User: A glutamate sits on a strand among the aromatic side chains of this site, on an AraC effector-binding domain-containing protein from Pseudomonadota.

The target is: MKIVDCPVLSLIGISTRTKNADEMDAATAKIMPLWQHFYQDIYPDQLSGNVVYGVYSNYESDASGQFDVIAAVEAKEHEGDNVQERASFDRVELAAGRYIIFSGLMGEGNPVFQLWQQVWHYFEQADCLYQRSWKTDYEVFHQDGKIELFIGIEY

The starting minibinder is: MSMEILEEKMEEVAEILKNESKEESVKKLPEIRDELFEIFKKRGDKIAILLTAHFFRAMLRGLMS

How should I read the comparisons?

Model: Structures and outcomes alike are computed, reflecting how good an interface looks in a model, with no experiment behind them. Each step mutates the baseline, the best binder so far.

User: What does R61Q in helix 3 do?

Model: It ranks worse than the start. Binder R61 lies against target Y56 and W120, near the like-charged R132. The variant cannot be placed reliably, so its contacts are unknown.

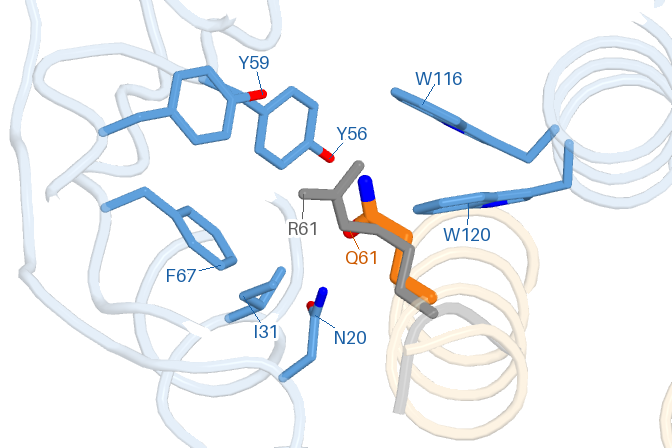
R61Q beside target Y56, W116 and W120, with the old side chain gray, the new one orange and target residues blue. The close-ups each come from a single predicted structure, whose polar contacts are dashed; some don't hold up in repeat predictions, and the text doesn't count them.

User: And F37Y in helix 2?

Model: Predicted binding is reduced, so the start stays. Binder F37 touches target N110, but the variant's position is too uncertain to show what the added hydroxyl does.

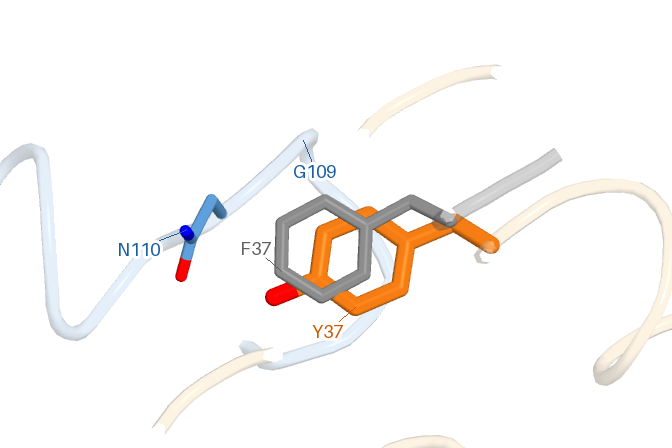
F37Y beside target G109 and N110.

User: What about P30F with H54V?

Model: The pair ranks far worse. Binder P30 meets target F113, while binder H54 nestles among target W35, Y39 and F141. Valine may underfill that aromatic patch, but there is no dependable structure, and either mutation could be responsible.

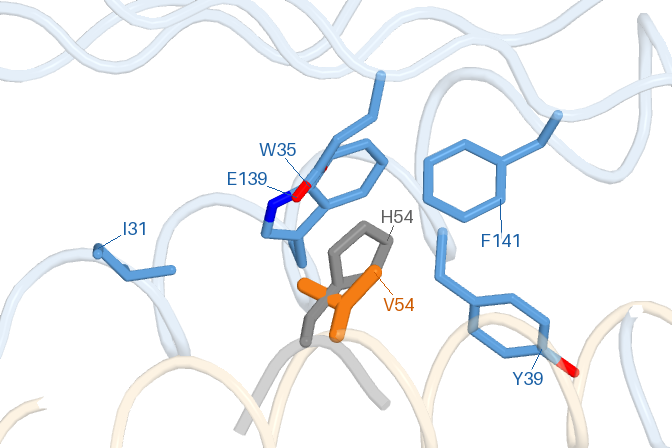
H54V beside target W35, Y39 and F141.

User: F37K with R61I?

Model: Predicted affinity is far lower. The original side chains touch target N110, Y56 and W120. The model settles on no arrangement for their replacements, leaving the cause open.

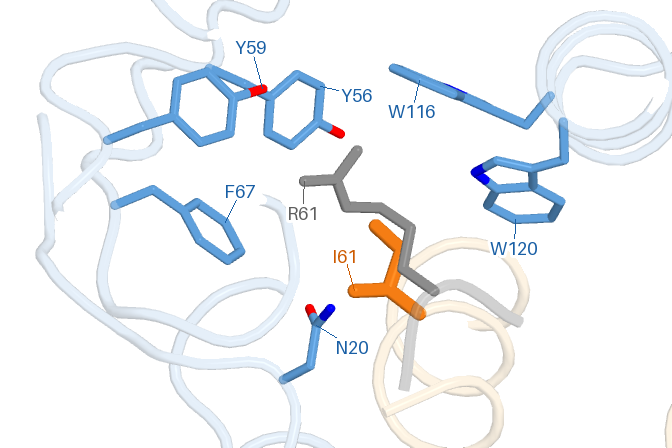
R61I beside target Y56, W116 and W120.

User: L17E in helix 1, with H54N?

Model: This is far less likely to bind, by the model, and has no trustworthy placement. Binder L17 rests on target M24, where a charge may be unwelcome, and asparagine removes the ring facing target W35, Y39 and F141.

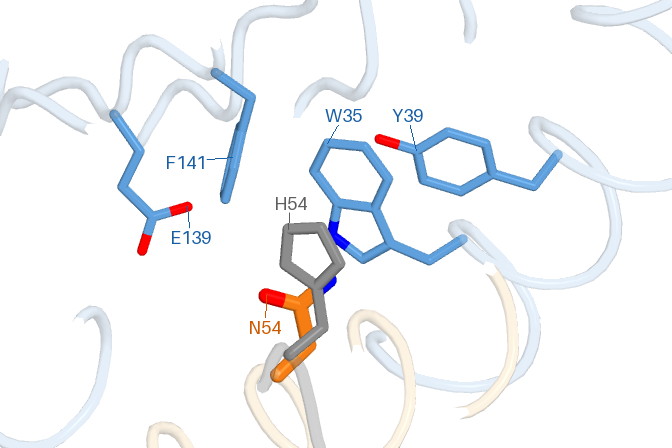
H54N beside target W35, Y39 and F141.

User: How does M3W fare?

Model: It ranks far worse, and the start remains the baseline. Binder M3, early in helix 1, touches target Q36. Tryptophan might be too bulky there, though no reliable structure confirms it.

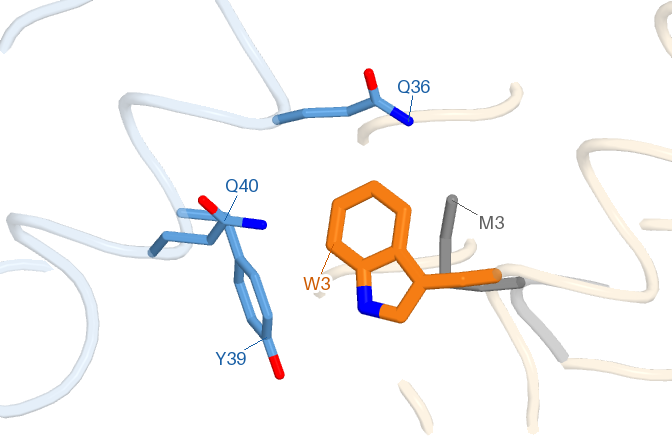
M3W beside target Q36, Y39 and Q40.

User: L17V with R57E in helix 3?

Model: Predicted binding is improved, and both enter the baseline. The shorter binder V17 only grazes target M24. Binder R57 has a hydrogen bond to target Y56 and a salt bridge to E139, the strand glutamate. Its replacement keeps the hydrogen bond and adds one to target W116, but puts a negative charge near E139. Binder R61 also no longer sits near target R132. These gains may outweigh the repulsion, although neither mutation is tested alone.

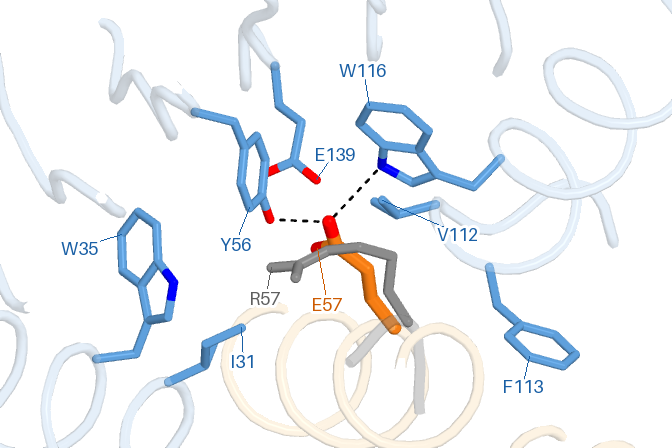
R57E beside target Y56, W116 and E139.

User: What does F37Y do on this baseline?

Model: It ranks better and is kept. The ring shifts from target P111 to M106, while binder K41 loses its hydrogen bond to the target G107 backbone. That hardly explains the gain, but the contrast with the earlier step shows that a mutation's effect depends on the surrounding sequence.

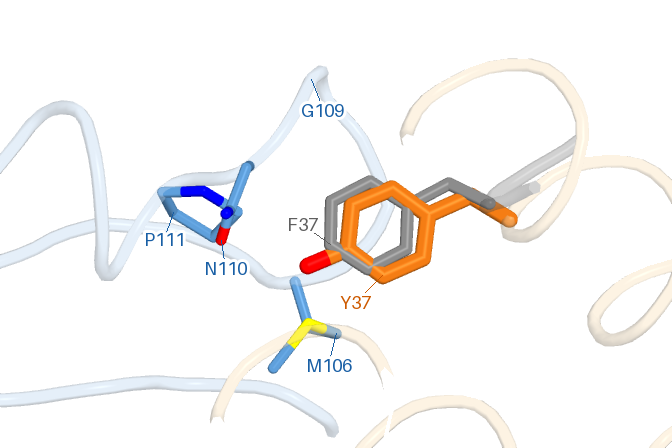
F37Y beside target M106, N110 and P111.

User: R33I in helix 2, with E57R?

Model: Predicted binding is essentially unchanged, so neither is kept. Binder I33 retains contact with target N110 and adds F113. Binder R57 regains the salt bridge to target E139 but gives up the hydrogen bond to W116. Binder I49 and A53 leave target M106, so gains and losses may cancel.

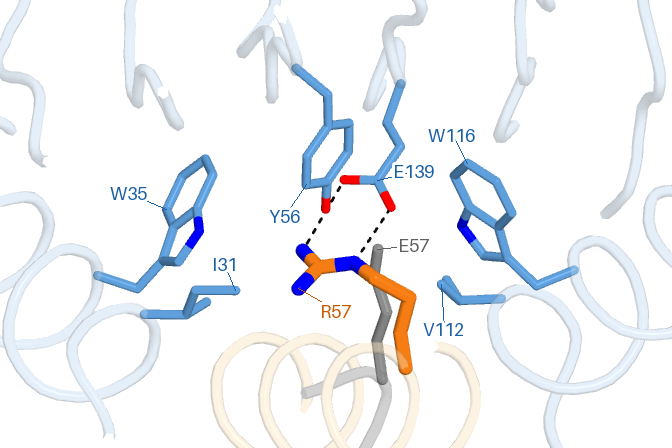
E57R beside target Y56, W116 and E139.

User: Y37M with R61H?

Model: Predicted affinity is lower, and the baseline stands. Binder position 37 trades target M106 for N110. Binder H61 reaches target W116 and hydrogen-bonds to W120, but lacks arginine's contacts with N20 and Y56. Binder L50 and L51 also lose some aromatic packing, which may contribute.

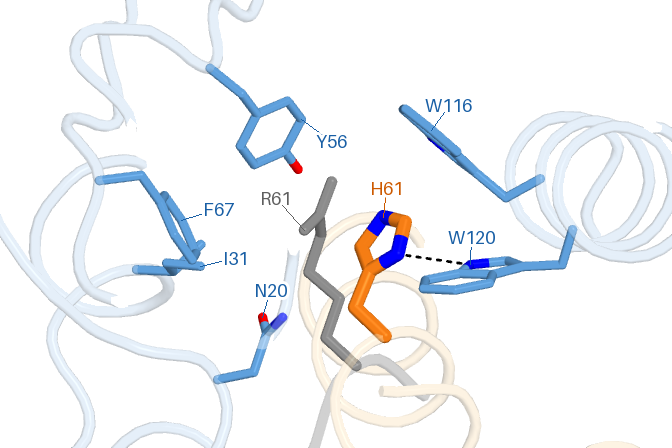
R61H beside target N20, Y56, W116 and W120.

User: E57R with R61F?

Model: This is more likely to bind, by the model, and becomes the baseline. Binder R57 replaces the like-charge pairing at target E139 with a salt bridge. Binder F61 loses the hydrogen bond to target N20 but still touches N20, Y56 and W120, adding I31 and W116. Its uncharged ring plausibly suits these aromatic surroundings and avoids placing arginines a helical turn apart.

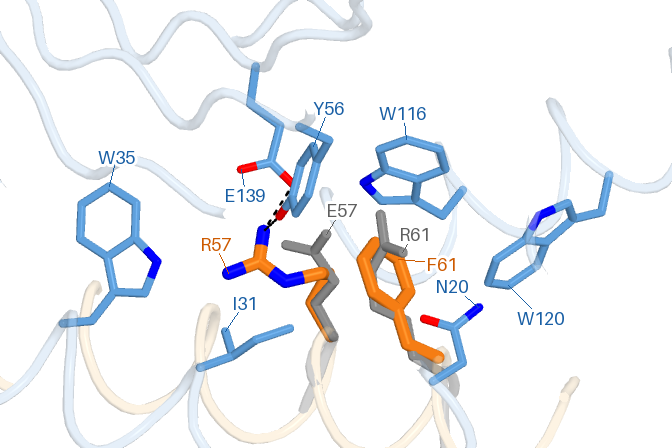
E57R and R61F beside target Y56, W116, W120 and E139.

User: A14Y in helix 1?

Model: It ranks about the same and is not kept. Alanine makes no consistent contact, whereas tyrosine reaches target M24, D25 and A26. Extra contact alone need not improve a prediction.

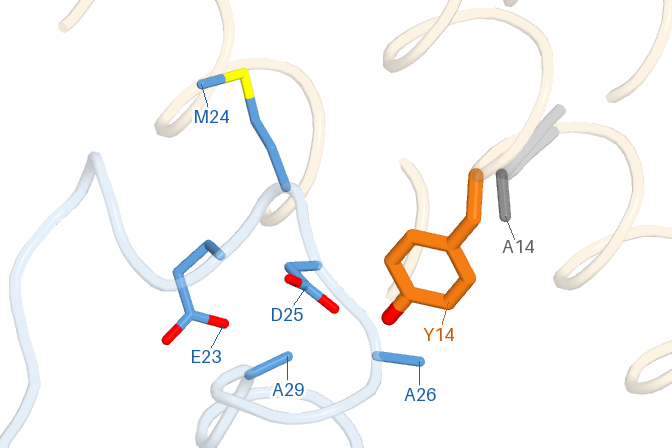
A14Y beside target M24, D25 and A26.

User: A53Q with R57N, both in helix 3?

Model: Predicted binding is greatly reduced, so both are dropped. Binder position 53 only brushes the target either way. Binder N57 still touches target V112 but loses Y56, W116 and the E139 salt bridge, suggesting that asparagine is too short, though its effect is not isolated.

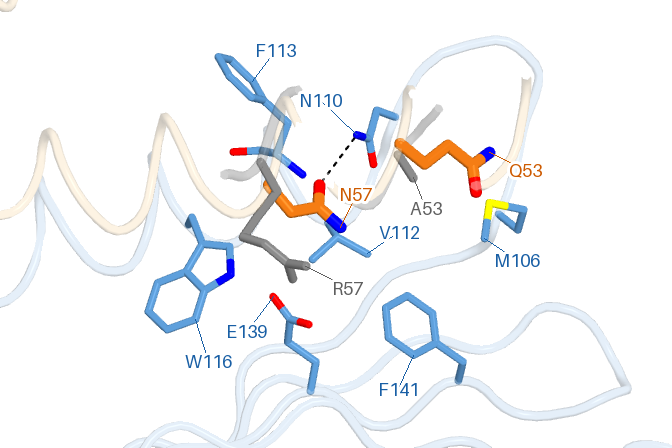
R57N and A53Q beside target N110, V112, W116 and E139.

User: V26L in helix 2, with F61Q?

Model: Predicted affinity is higher, and both carry forward. Binder position 26 skims target F113 and Q117 before and after. Binder Q61 gives up much of the ring's packing but stays on target W116 and hydrogen-bonds to W120. New hydrogen bonds also link binder Y37 to the target M106 backbone, and the binder I49 backbone to target N110, perhaps compensating. Glutamine ranks worse than arginine in the starting design, so context or L26 may matter.

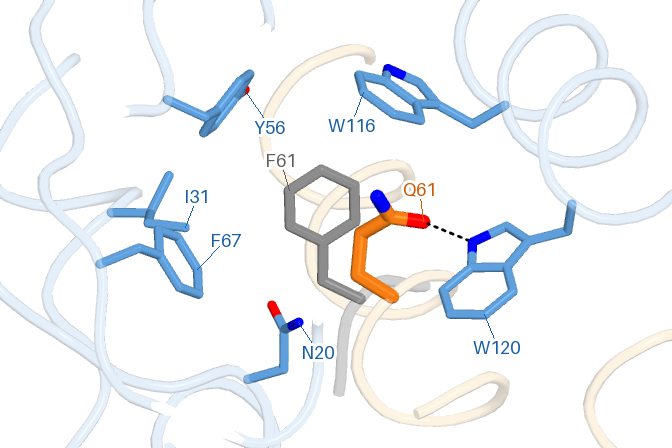
F61Q beside target Y56, W116 and W120.

User: L60D with Q61Y?

Model: That ranks far worse and is set aside. Binder L60 lies across target F113, W116 and Q117, where burying an aspartate is probably costly. Tyrosine may also disturb the hydrogen bond to target W120, but the modelled complex is too uncertain to tell.

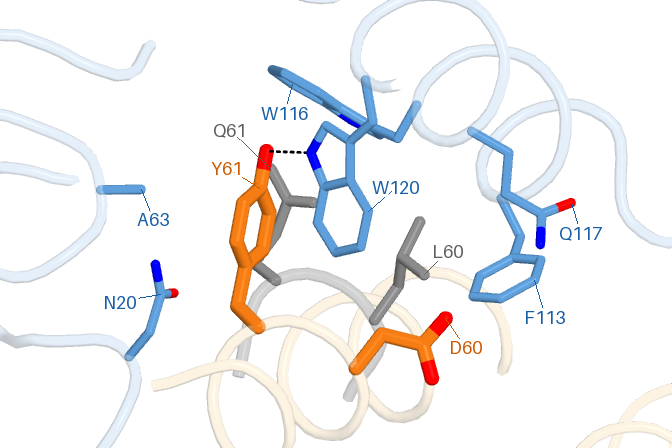
Q61Y and L60D beside target F113, W116, Q117 and W120.

User: F56Y in the binder's helix 3?

Model: Predicted affinity is far lower, so phenylalanine stays. Binder F56 leans on target F113. A hydroxyl may be poorly tolerated at this nonpolar contact, although the variant has no credible placement to check.

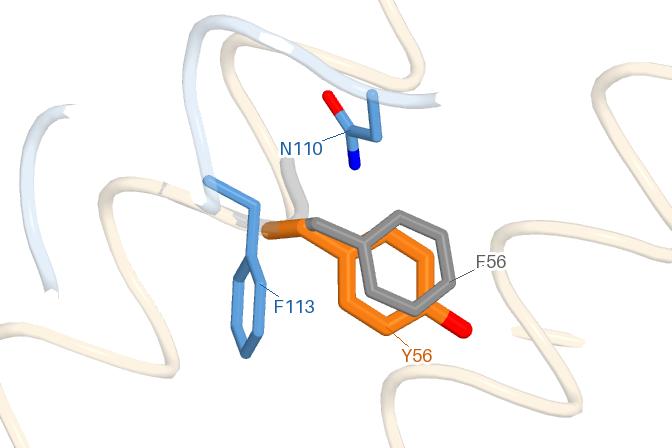
Binder F56Y beside target N110 and F113.

User: R33H with M64L?

Model: The pair is less likely to bind, by the model, and is not kept. Binder H33 adds a hydrogen bond to its existing neighbor, target N110, and binder L64 touches target W120 as methionine does. However, the hydrogen bonds from binder Y37 and I49 to target M106 and N110 disappear, possibly explaining the drop.

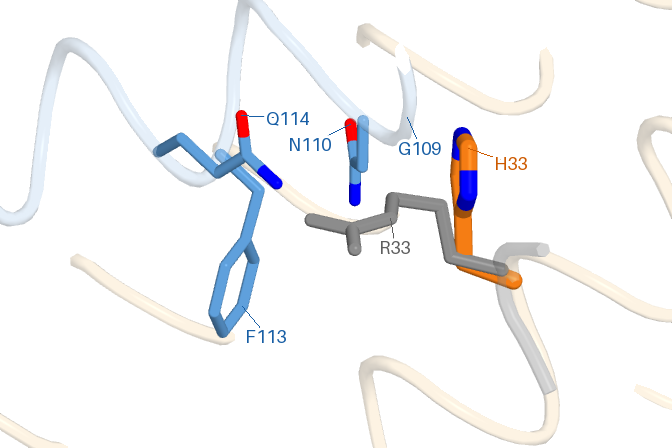
R33H beside target N110, F113 and Q114.

User: R33T with R57M?

Model: Predicted binding is sharply reduced, and the baseline holds. Binder T33 still touches target N110. Binder M57 packs against target V112, W116 and E139, with a backbone hydrogen bond to W116, but loses the salt bridge and the bond to target Y56. Binder Y37 also loses contacts with the target loop. Either loss could matter.

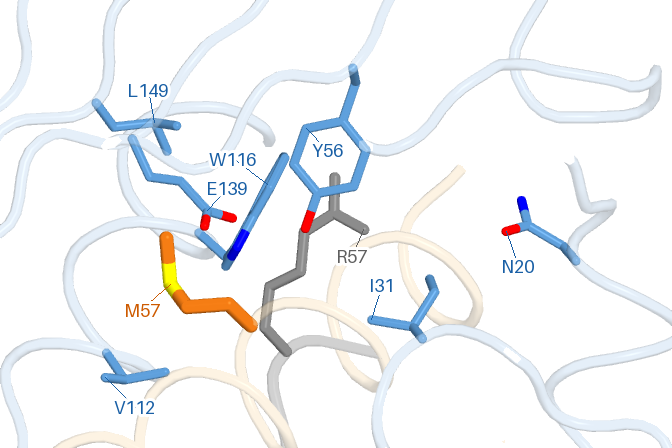
R57M beside target Y56, V112, W116 and E139.

User: Which design is best overall?

Model: The current baseline, which ranks far better than the start and has a confidently predicted interface. It carries L17V, V26L, F37Y and R61Q, with arginine restored at 57.

Its sequence is: MSMEILEEKMEEVAEIVKNESKEESLKKLPEIRDELYEIFKKRGDKIAILLTAHFFRAMLQGLMS

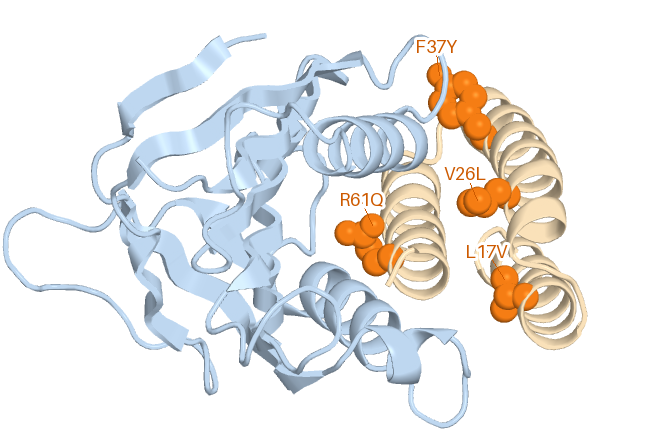
The final complex, with the target pale blue, the binder pale orange and side chains differing from the start as orange spheres.

User: What does this target want from a binder?

Model: The predictions favor an interface carried by helix 3, with a polar side chain at binder position 57 that reaches target Y56. Arginine does so while pairing with target E139. Glutamate also serves, whereas designs with asparagine or methionine rank far worse, each alongside another mutation.

Around it, they favor nonpolar and ring side chains: binder L50, L51 and H54 on the patch formed by target W35, Y39 and F141, binder P30, F56 and L60 against target F113, and binder V17, M59 and L63 against target M24.

Other preferences depend on context. Binder Y37 ends up hydrogen-bonded to the backbone of target M106 and G107. At binder position 61, facing target W116 and W120, phenylalanine and glutamine each appear in improved designs.

The predictions disfavor tryptophan at binder position 3 and tyrosine at 56. Less certainly, since the evidence comes from paired mutations, they argue against acidic side chains at 17 or 60 and against removing the ring at 54.